The target is a putative protease from Enterobacteriaceae, or possibly one domain of it. The site combines a helical surface with the edge of a β-sheet. Our 73-residue minibinder lays two helices against the former and pairs a strand with the latter.

Target sequence: MAERTGLIIPLTRSLMAQVNAQMRPHFSKLPDGFHIGLNISVSYINAPTFIDDCLHYQRGFEGKAVKLMLEITEQEPLLLNGAVVDKLNTLHSRGFSIALDNFGTGYSGLSCRHELVFDYIKIDQSFVGRVTGEAPTSKLLDCVIEMARTLSLRIIAEGVETEAQRDYLNRQSIHLLQGYYF

Starting binder: RRLVELYLLGDDDDDLVRILRPVARRIADELARVARRIVEDVDDDDRAALRAALDELLDGEFGISLGAYERRR

Predicted structure:
């Protein structure tokens, strides 16, 4: 734990700096609403510099129609305490989008909805992999999609490997897709 | 899993893909370089454990997505 925290903070700071440095020459070529998602661990959220680091990162994109998104990748939902939620809501109020990763594990999604303001849920390959033909092999994916619509949340789908998966997700109006499909 | 993933982009976005692929490679290369330097700066006794922790972290929890916008067709 302490060793992972000692790695996460400097690596995430380096990633923020590199994203800005490498994207800056291309700002004029980015379409409006271009998304940049950054995986953030709860360990980093607890660091005293976290808010300031994120605001510094955001200033590197000032004047561009880029959507900066924080993706929460922590697997232990009990670590989403009130202090963590307050920091995330602060960044959301400053223009960051928030995505909850690994949705469907039963811990993070609905229990956080009351206090945390978030915009996306990410569904992983365990959901997407259930699409093997025209429709999924179970109704669980469809249930998650219906819930997201009811709560005005958008879905990001990971692990898209086949055209059938892309086509099904697109028919459900899910267009933010990640994966090795080519 | 790649450290830097691209959203799936349509055929109309060929120029953006040409921009983003080398950007993604440069970000990943620099991150790997920083990670290696962090590992090299610790005592020899701790280095193997730290390298193993880094490999595990980079394999599953750490990364960035460079994307475009919601596709319309």
């Amino acid at each position: 734990m302490a060793e992972r925290t000692g790695l996460i903070i400097p690596l995430t700071r380096s990633l923020m700096a590199q994203v800005n440095a490498q994207m800056r020459p291309h700002f004029s070529k980015l379409p409006d609403g271009f998304h940049i998602g950054l995986n953030i661990s709860v360990s980093y959220i607890n660091a005293p510099t976290f808010i300031d680091d994120c605001l510094h990162y955001q200033r590197g994109f000032e004047g561009k129609a880029v959507k900066l998104m924080l993706e929460i990748t922590e697997q232990e939902p009990l670590l989403l305490n009130g202090a963590v939620v307050d920091k995330l809501n602060t960044l959301h109020s400053r223009g960051f989008s928030i995505a909850l990763d690994n949705f469907g594990t039963g811990y993070s999604g609905l229990s956080c909805r009351h206090e945390l303001v978030f915009d996306y849920i990410k569904i992983d390959q365990s959901f997407v992999g259930r699409v093997t033909g025209e429709a999924p092999t179970s109704k669980l994916l469809d249930c998650v999609i219906e819930m997201a619509r009811t709560l005005s949340l958008r879905i990001i789908a990971e692990g898209v490997e086949t055209e059938a998966q892309r086509d099904y997700l697109n028919r459900q109006s899910i267009h933010l897709l990640q994966g090795y499909y080519f | 899993r790649r450290l830097v993933e691209l959203y799936l982009l349509g055929d109309d976005d060929d120029d953006l893909v040409r921009i983003l692929r080398p950007v993604a490679r440069r970000i990943a290369d620099e991150l790997a370089r920083v990670a290696r330097r962090i590992v090299e700066d610790v005592d020899d006794d701790d280095r193997a454990a730290l390298r193993a922790a880094l490999d595990e972290l980079l394999d599953g929890e750490f990364g960035i997505s460079l994307g475009a916008y919601e596709r319309r067709r």

All structures and binding effects here are computed, not measured. Each mutant adds substitutions to the baseline, the best binder so far, and is compared with it.

## Mutant 1

What would you expect from Leu16→Lys, Leu20→Arg and Ile38→Val? The leucines cover target Met23, Pro31 and Phe34, while the isoleucine meets target Pro10 and Leu11.

Result: Expect far weaker binding. No reliable pose emerges, but placing two charges against a greasy patch is a plausible cause.

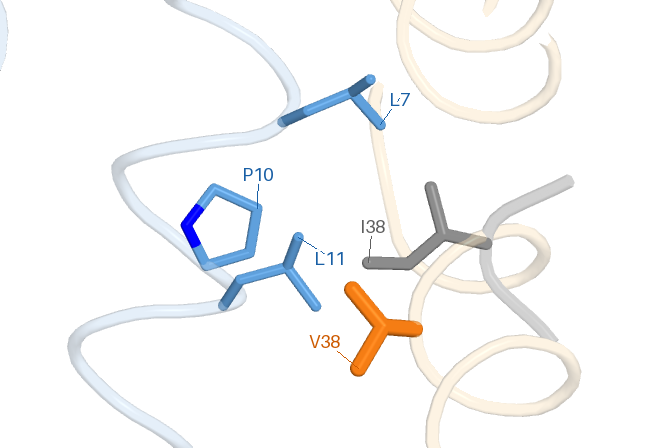
Ile38→Val overlaid on the earlier pose near target Leu7, Pro10 and Leu11, with the old side chain gray, the new orange and the target blue. Dashes in these pictures mark polar contacts in a single prediction; the discussion ignores those that don't recur across predictions.

## Mutant 2

How would binding shift with Leu8→Phe, Leu31→Met, Ala68→Leu and Arg73→Gln? Leu8 touches target Val160 and Leu177, Leu31 grazes the target helix, Ala68 hydrogen-bonds to target His35, and Arg73 has no steady partner.

Result: It would probably strengthen, and this becomes the baseline. Phe8 reaches target Tyr181 and Phe182, Met31 settles against target Leu11, Ser14 and Leu15, and Leu68 adds target Met69 and Leu176. Fuller hydrophobic packing likely helps, though no single substitution can claim the credit.

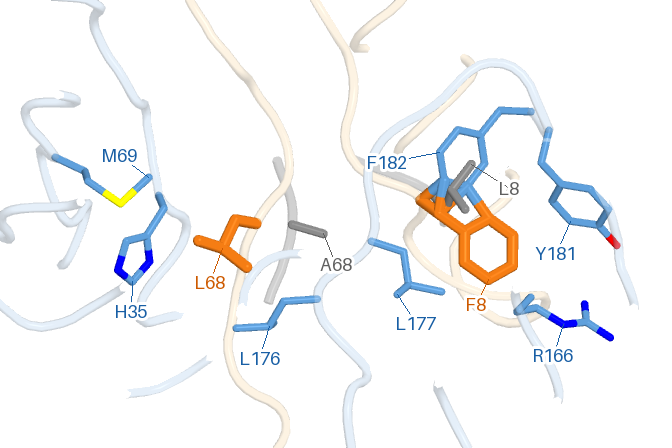
Leu8→Phe and Ala68→Leu among target His35, Met69, Leu176, Tyr181 and Phe182.

## Mutant 3

Would Gly10→Pro, Ala49→Arg and Ile64→Val destabilise the complex? Only Ile64, on the pairing strand, has steady contacts: target Leu15, Val19 and Leu38.

Result: No, the complex is likely stabilised, and all three carry forward. Val64 keeps those partners, and Arg49 forms a salt bridge from the second helix to target Glu3. That bridge may help, as may Pro10 stiffening its loop.

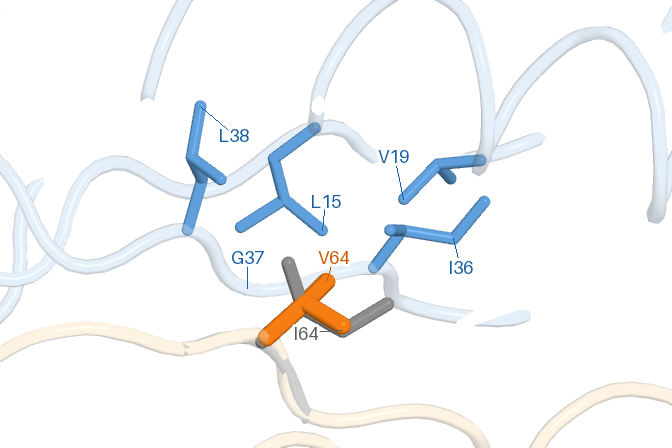
Ile64→Val beside target Leu15, Val19 and Leu38.

## Mutant 4

Are Glu30→Leu and Gly67→Tyr likely to harm binding? Glu30 rests on target Gln18, and Gly67 pairs with the backbone of target His35.

Result: Yes, they are likely harmful. Leu30 adds target Gln22 and Tyr67 hydrogen-bonds to target Glu71, but binder Leu68 loses its backbone pairing with target His35. The ring may crowd the strand out of place.

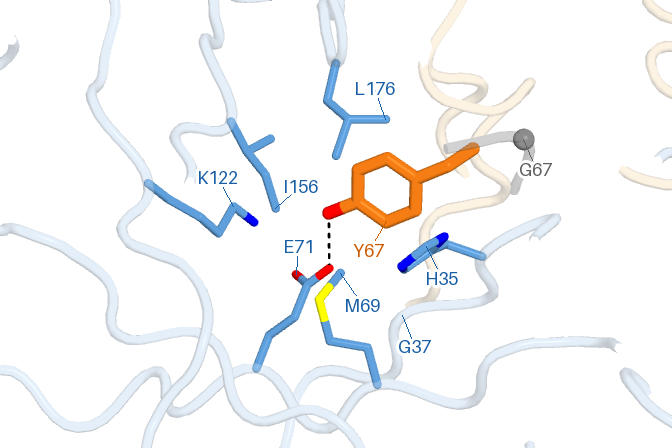
Gly67→Tyr near target His35, Met69, Glu71 and Leu176.

## Mutant 5

Do Phe62→Val and Tyr69→Glu cost us anything? These loop residues flank the pairing strand, Phe62 touching target Ile8, Leu11, Thr12 and Leu15, and Tyr69 touching target Pro31 and Phe34.

Result: No, predicted binding improves, giving a new baseline. Val62 retains only target Leu11, while Glu69 switches to a salt bridge with target Arg154 and a hydrogen bond with Tyr120. These may outweigh the lost packing.

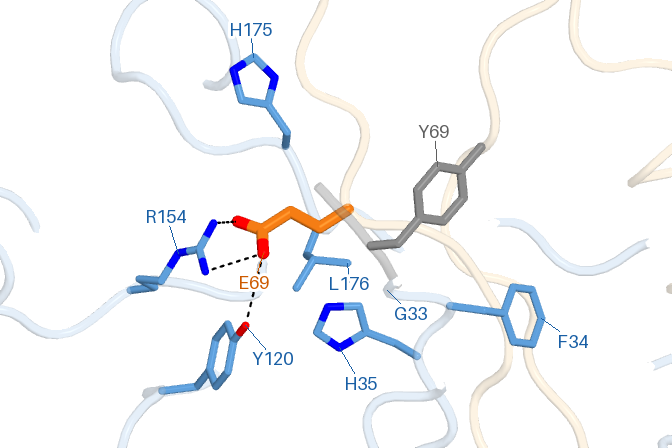
Tyr69→Glu with target Phe34, Tyr120 and Arg154.

## Mutant 6

What would you expect from Tyr7→His, Leu9→Ile, Ile27→Val and Ile38→Leu? Tyr7 contacts target His35, Glu71, Leu176 and Gln178; Leu9, target Tyr181; and Ile27, target Gln18, Val19 and Gln22. Ile38 only brushes the target.

Result: Expect roughly unchanged binding, so the baseline stays. The first three positions shed contacts, perhaps offset by Leu38 reaching target Pro10 and Leu11.

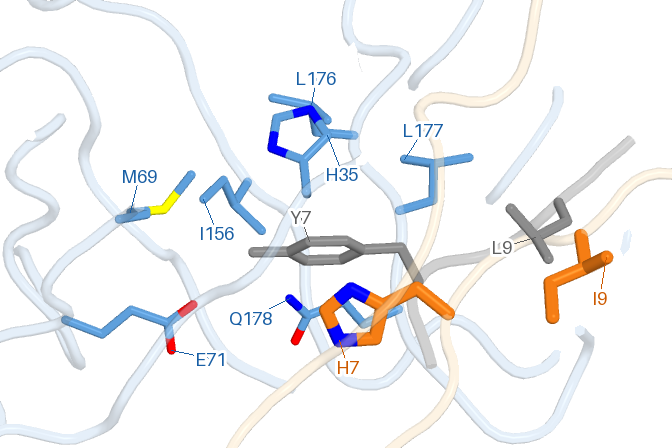
Tyr7→His and Leu9→Ile with target His35, Glu71, Leu176 and Gln178.

## Mutant 7

How would binding shift with Ile19→Met and Ser65→Thr? Ile19 lies against target His26 and Lys29, and Ser65 hydrogen-bonds to target Gly37 and Gln178.

Result: It would probably not shift, and neither is kept. Met19 has the same partners. Thr65 loses target Gln178 but preserves the backbone pairing with Gly37, which may matter more.

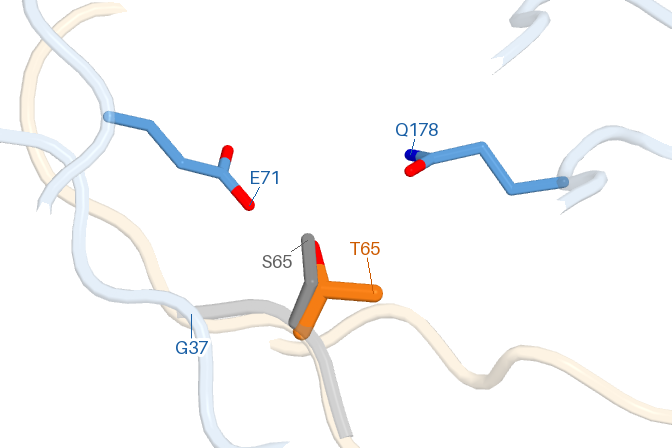
Ser65→Thr beside target Gly37, Glu71 and Gln178.

## Mutant 8

Would Ser65→Thr destabilise the complex alongside Glu40→Asp? Unlike Ser65, Glu40 makes no lasting target contact.

Result: No, stability likely stays the same, as does the baseline. Asp40 remains unengaged and Thr65 again pairs with target Gly37, consistent with threonine's liking for strands.

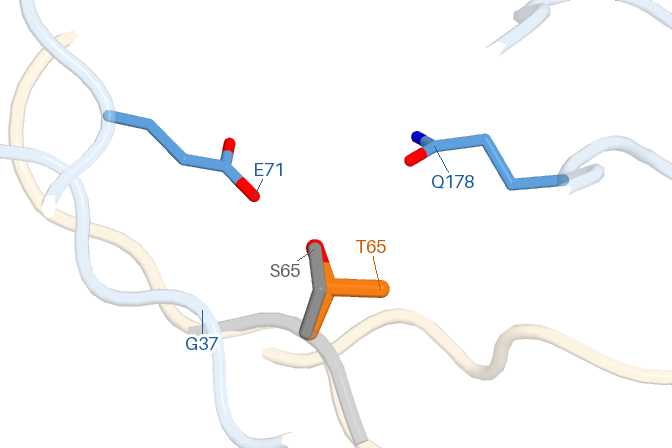
Ser65→Thr with target Gly37, Glu71 and Gln178.

## Mutant 9

Are Met31→His, Leu58→Trp and Glu69→Gln likely to be harmful? Met31 and Leu58 converge on target Leu11 from separate helices, while Glu69 bridges to target Arg154.

Result: Yes, binding likely suffers. His31 loses target Ser14 and Leu15, Trp58 finds no steady partner, and Gln69 trades the salt bridge for target Pro31. Poorer packing along the target helix may contribute.

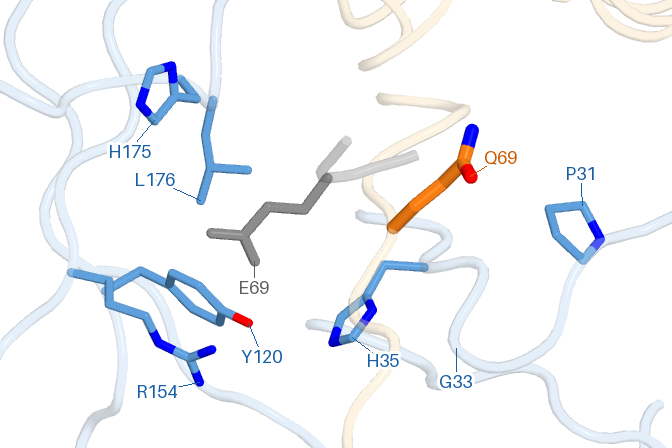
Glu69→Gln near target Pro31, Tyr120 and Arg154.

## Mutant 10

Do Met31→Phe, Ala53→Phe and Leu58→Val cost us anything? Met31 spans target Leu11, Ser14 and Leu15, Ala53 skims target Leu7, and Leu58 meets target Leu11.

Result: Yes, much predicted binding is lost. Phe53 gains target Arg4 and Leu7, but Phe31 loses target Ser14, and binder positions 54, 57 and 58 all release target Leu11. The rings may wedge the helices away.

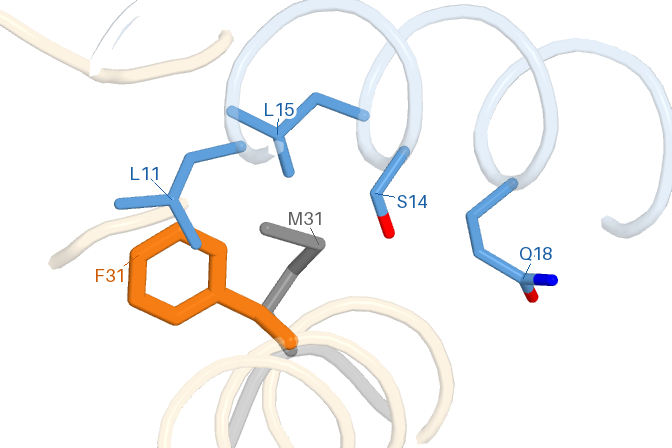
Met31→Phe against target Leu11, Ser14 and Leu15.

## Mutant 11

What would you expect from Leu20→Ile, Ile27→Ala, Arg49→Tyr and Glu69→Asp? Leu20 touches target Met23 and Phe34, Ile27 sits over target Val19, and the other two form salt bridges.

Result: Expect much weaker binding. Ile20 loses target Met23, Ala27 hardly reaches the target, and Tyr49 cannot bridge to target Glu3. Asp69 keeps its bridge, so the other three are likelier culprits.

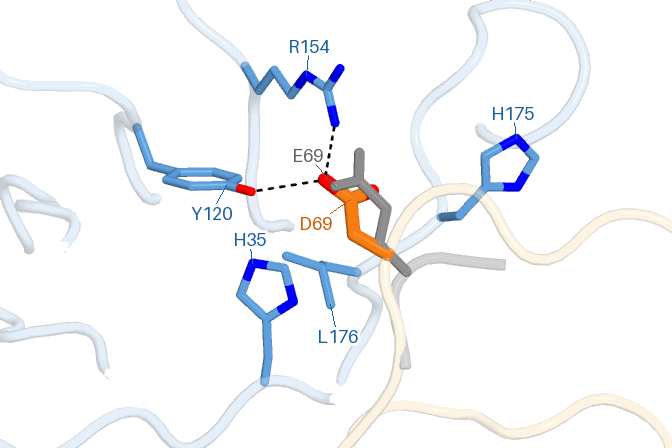
Glu69→Asp beside target Tyr120, Arg154 and Leu176.

## Mutant 12

How would binding shift with Asp45→Ala, Leu57→Tyr and Ser65→Thr? Asp45 has no steady partner, Leu57 nestles among target Leu7, Ile8 and Leu11, and Ser65 bonds to target Gly37 and Gln178.

Result: It would likely weaken. Tyr57 hydrogen-bonds to the backbone of target Arg4 but gives up Ile8. Since Thr65 was tolerated before, tyrosine may fit this aliphatic patch poorly.

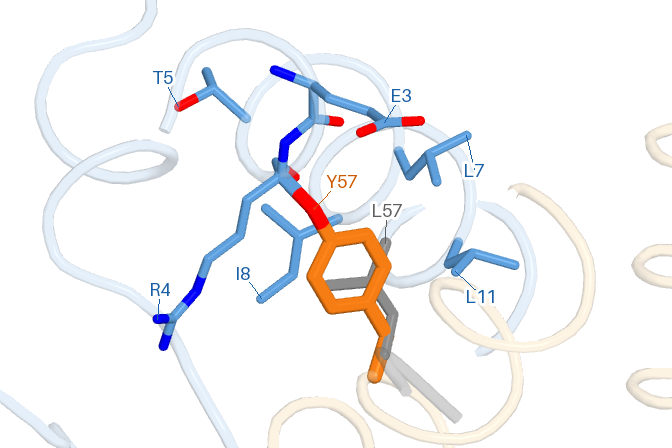
Leu57→Tyr among target Arg4, Leu7, Ile8 and Leu11.

## Mutant 13

Would Leu9→Met, Met31→Val and Ile38→Val destabilise the complex? Leu9 touches target Tyr181, Met31 covers target Leu11, Ser14 and Leu15, and Ile38 grazes the same helix.

Result: Yes, it is likely destabilised. Met9 and Val38 make only glancing contact. Val31 holds just target Leu15, suggesting it is too short.

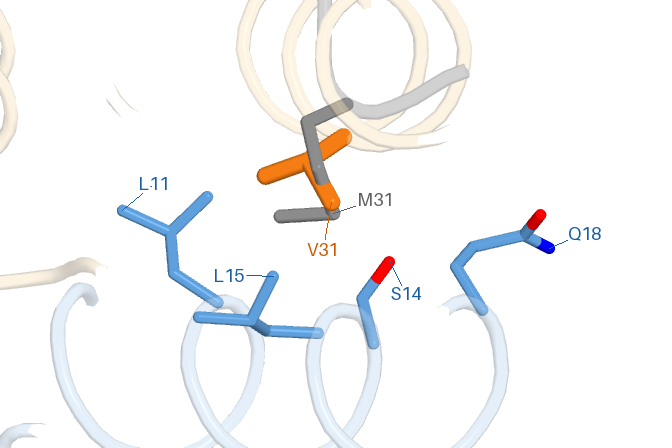
Met31→Val facing target Leu11, Ser14 and Leu15.

## Mutant 14

Are Glu30→His, Glu69→Arg and Arg71→Pro likely to be harmful? Glu30 touches target Gln18, Glu69 engages target Tyr120, Arg154 and Leu176, and Arg71 lacks a steady contact.

Result: No, they are likely beneficial, and join the baseline. His30 hydrogen-bonds to target Gln18, Arg69 lies on target Pro31 and Phe34, and Pro71 meets target His175. Binder Leu68 also regains backbone pairing with target His35. Together these may repay the lost salt bridge.

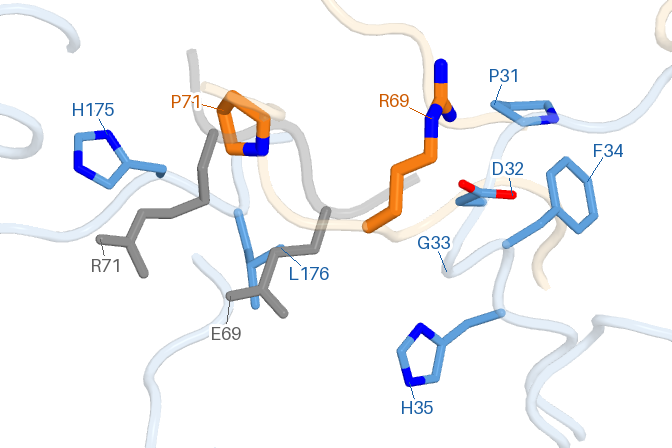
Glu69→Arg and Arg71→Pro near target Pro31, Phe34 and His175.

## Mutant 15

Do Arg1→Thr, Ile19→Tyr, Val34→Ser and Ser65→Tyr cost us anything? Arg1 is unengaged, Ile19 touches target His26 and Lys29, Val34 meets target Ser14, and Ser65 now bonds to target Gly37 and Glu71.

Result: Yes, predicted binding drops sharply. Tyr19 adds a hydrogen bond to target His26, but Ser34 nearly loses contact, and Tyr65 presses against target Glu71 without bonding to it. Crowding at the strand and thinner helix packing are plausible causes.

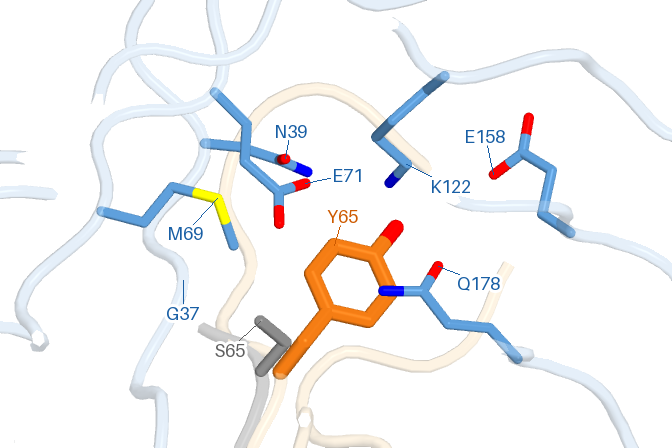
Ser65→Tyr among target Gly37, Asn39, Glu71 and Gln178.

## What this target wants

The best design is mutant 14, which builds on mutants 2, 3 and 5 and is predicted to bind far better than the start, with a confidently modelled interface.

Final binder: RRLVELYFLPDDDDDLVRILRPVARRIADHMARVARRIVEDVDDDDRARLRAALDELLDGEVGVSLGLREPRQ

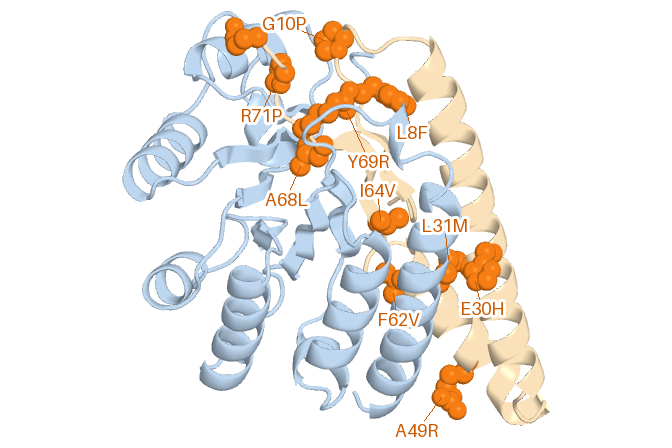
The final complex, with the target pale blue, the binder pale orange and side chains that differ from the start as orange spheres.

The predictions favor aliphatic side chains along the target's helical surface. Binder Met31, Leu54, Leu57 and Leu58 surround target Leu11, while binder Leu20 and Ile27 cover target Val19, Met23 and Phe34. Methionine's flexible reach seems well suited: every mutant replacing it fared worse, though each carried other substitutions.

At the sheet edge, they favor backbone pairing through binder positions 63 to 68, with serine or threonine at 65, glycine at 67 and hydrophobic residues at 64, 66 and 68. Around the rim, binder Arg49 and Glu70 complement target Glu3 and Arg154, and binder Phe8 meets target Phe182. Binder position 69 appears adaptable, since both charges featured in improved mutants.

The predictions argue against charges at binder positions 16 and 20, shortened side chains at 27 and 31, and large rings on the second helix's contact face or the pairing strand, even when those rings add contacts of their own.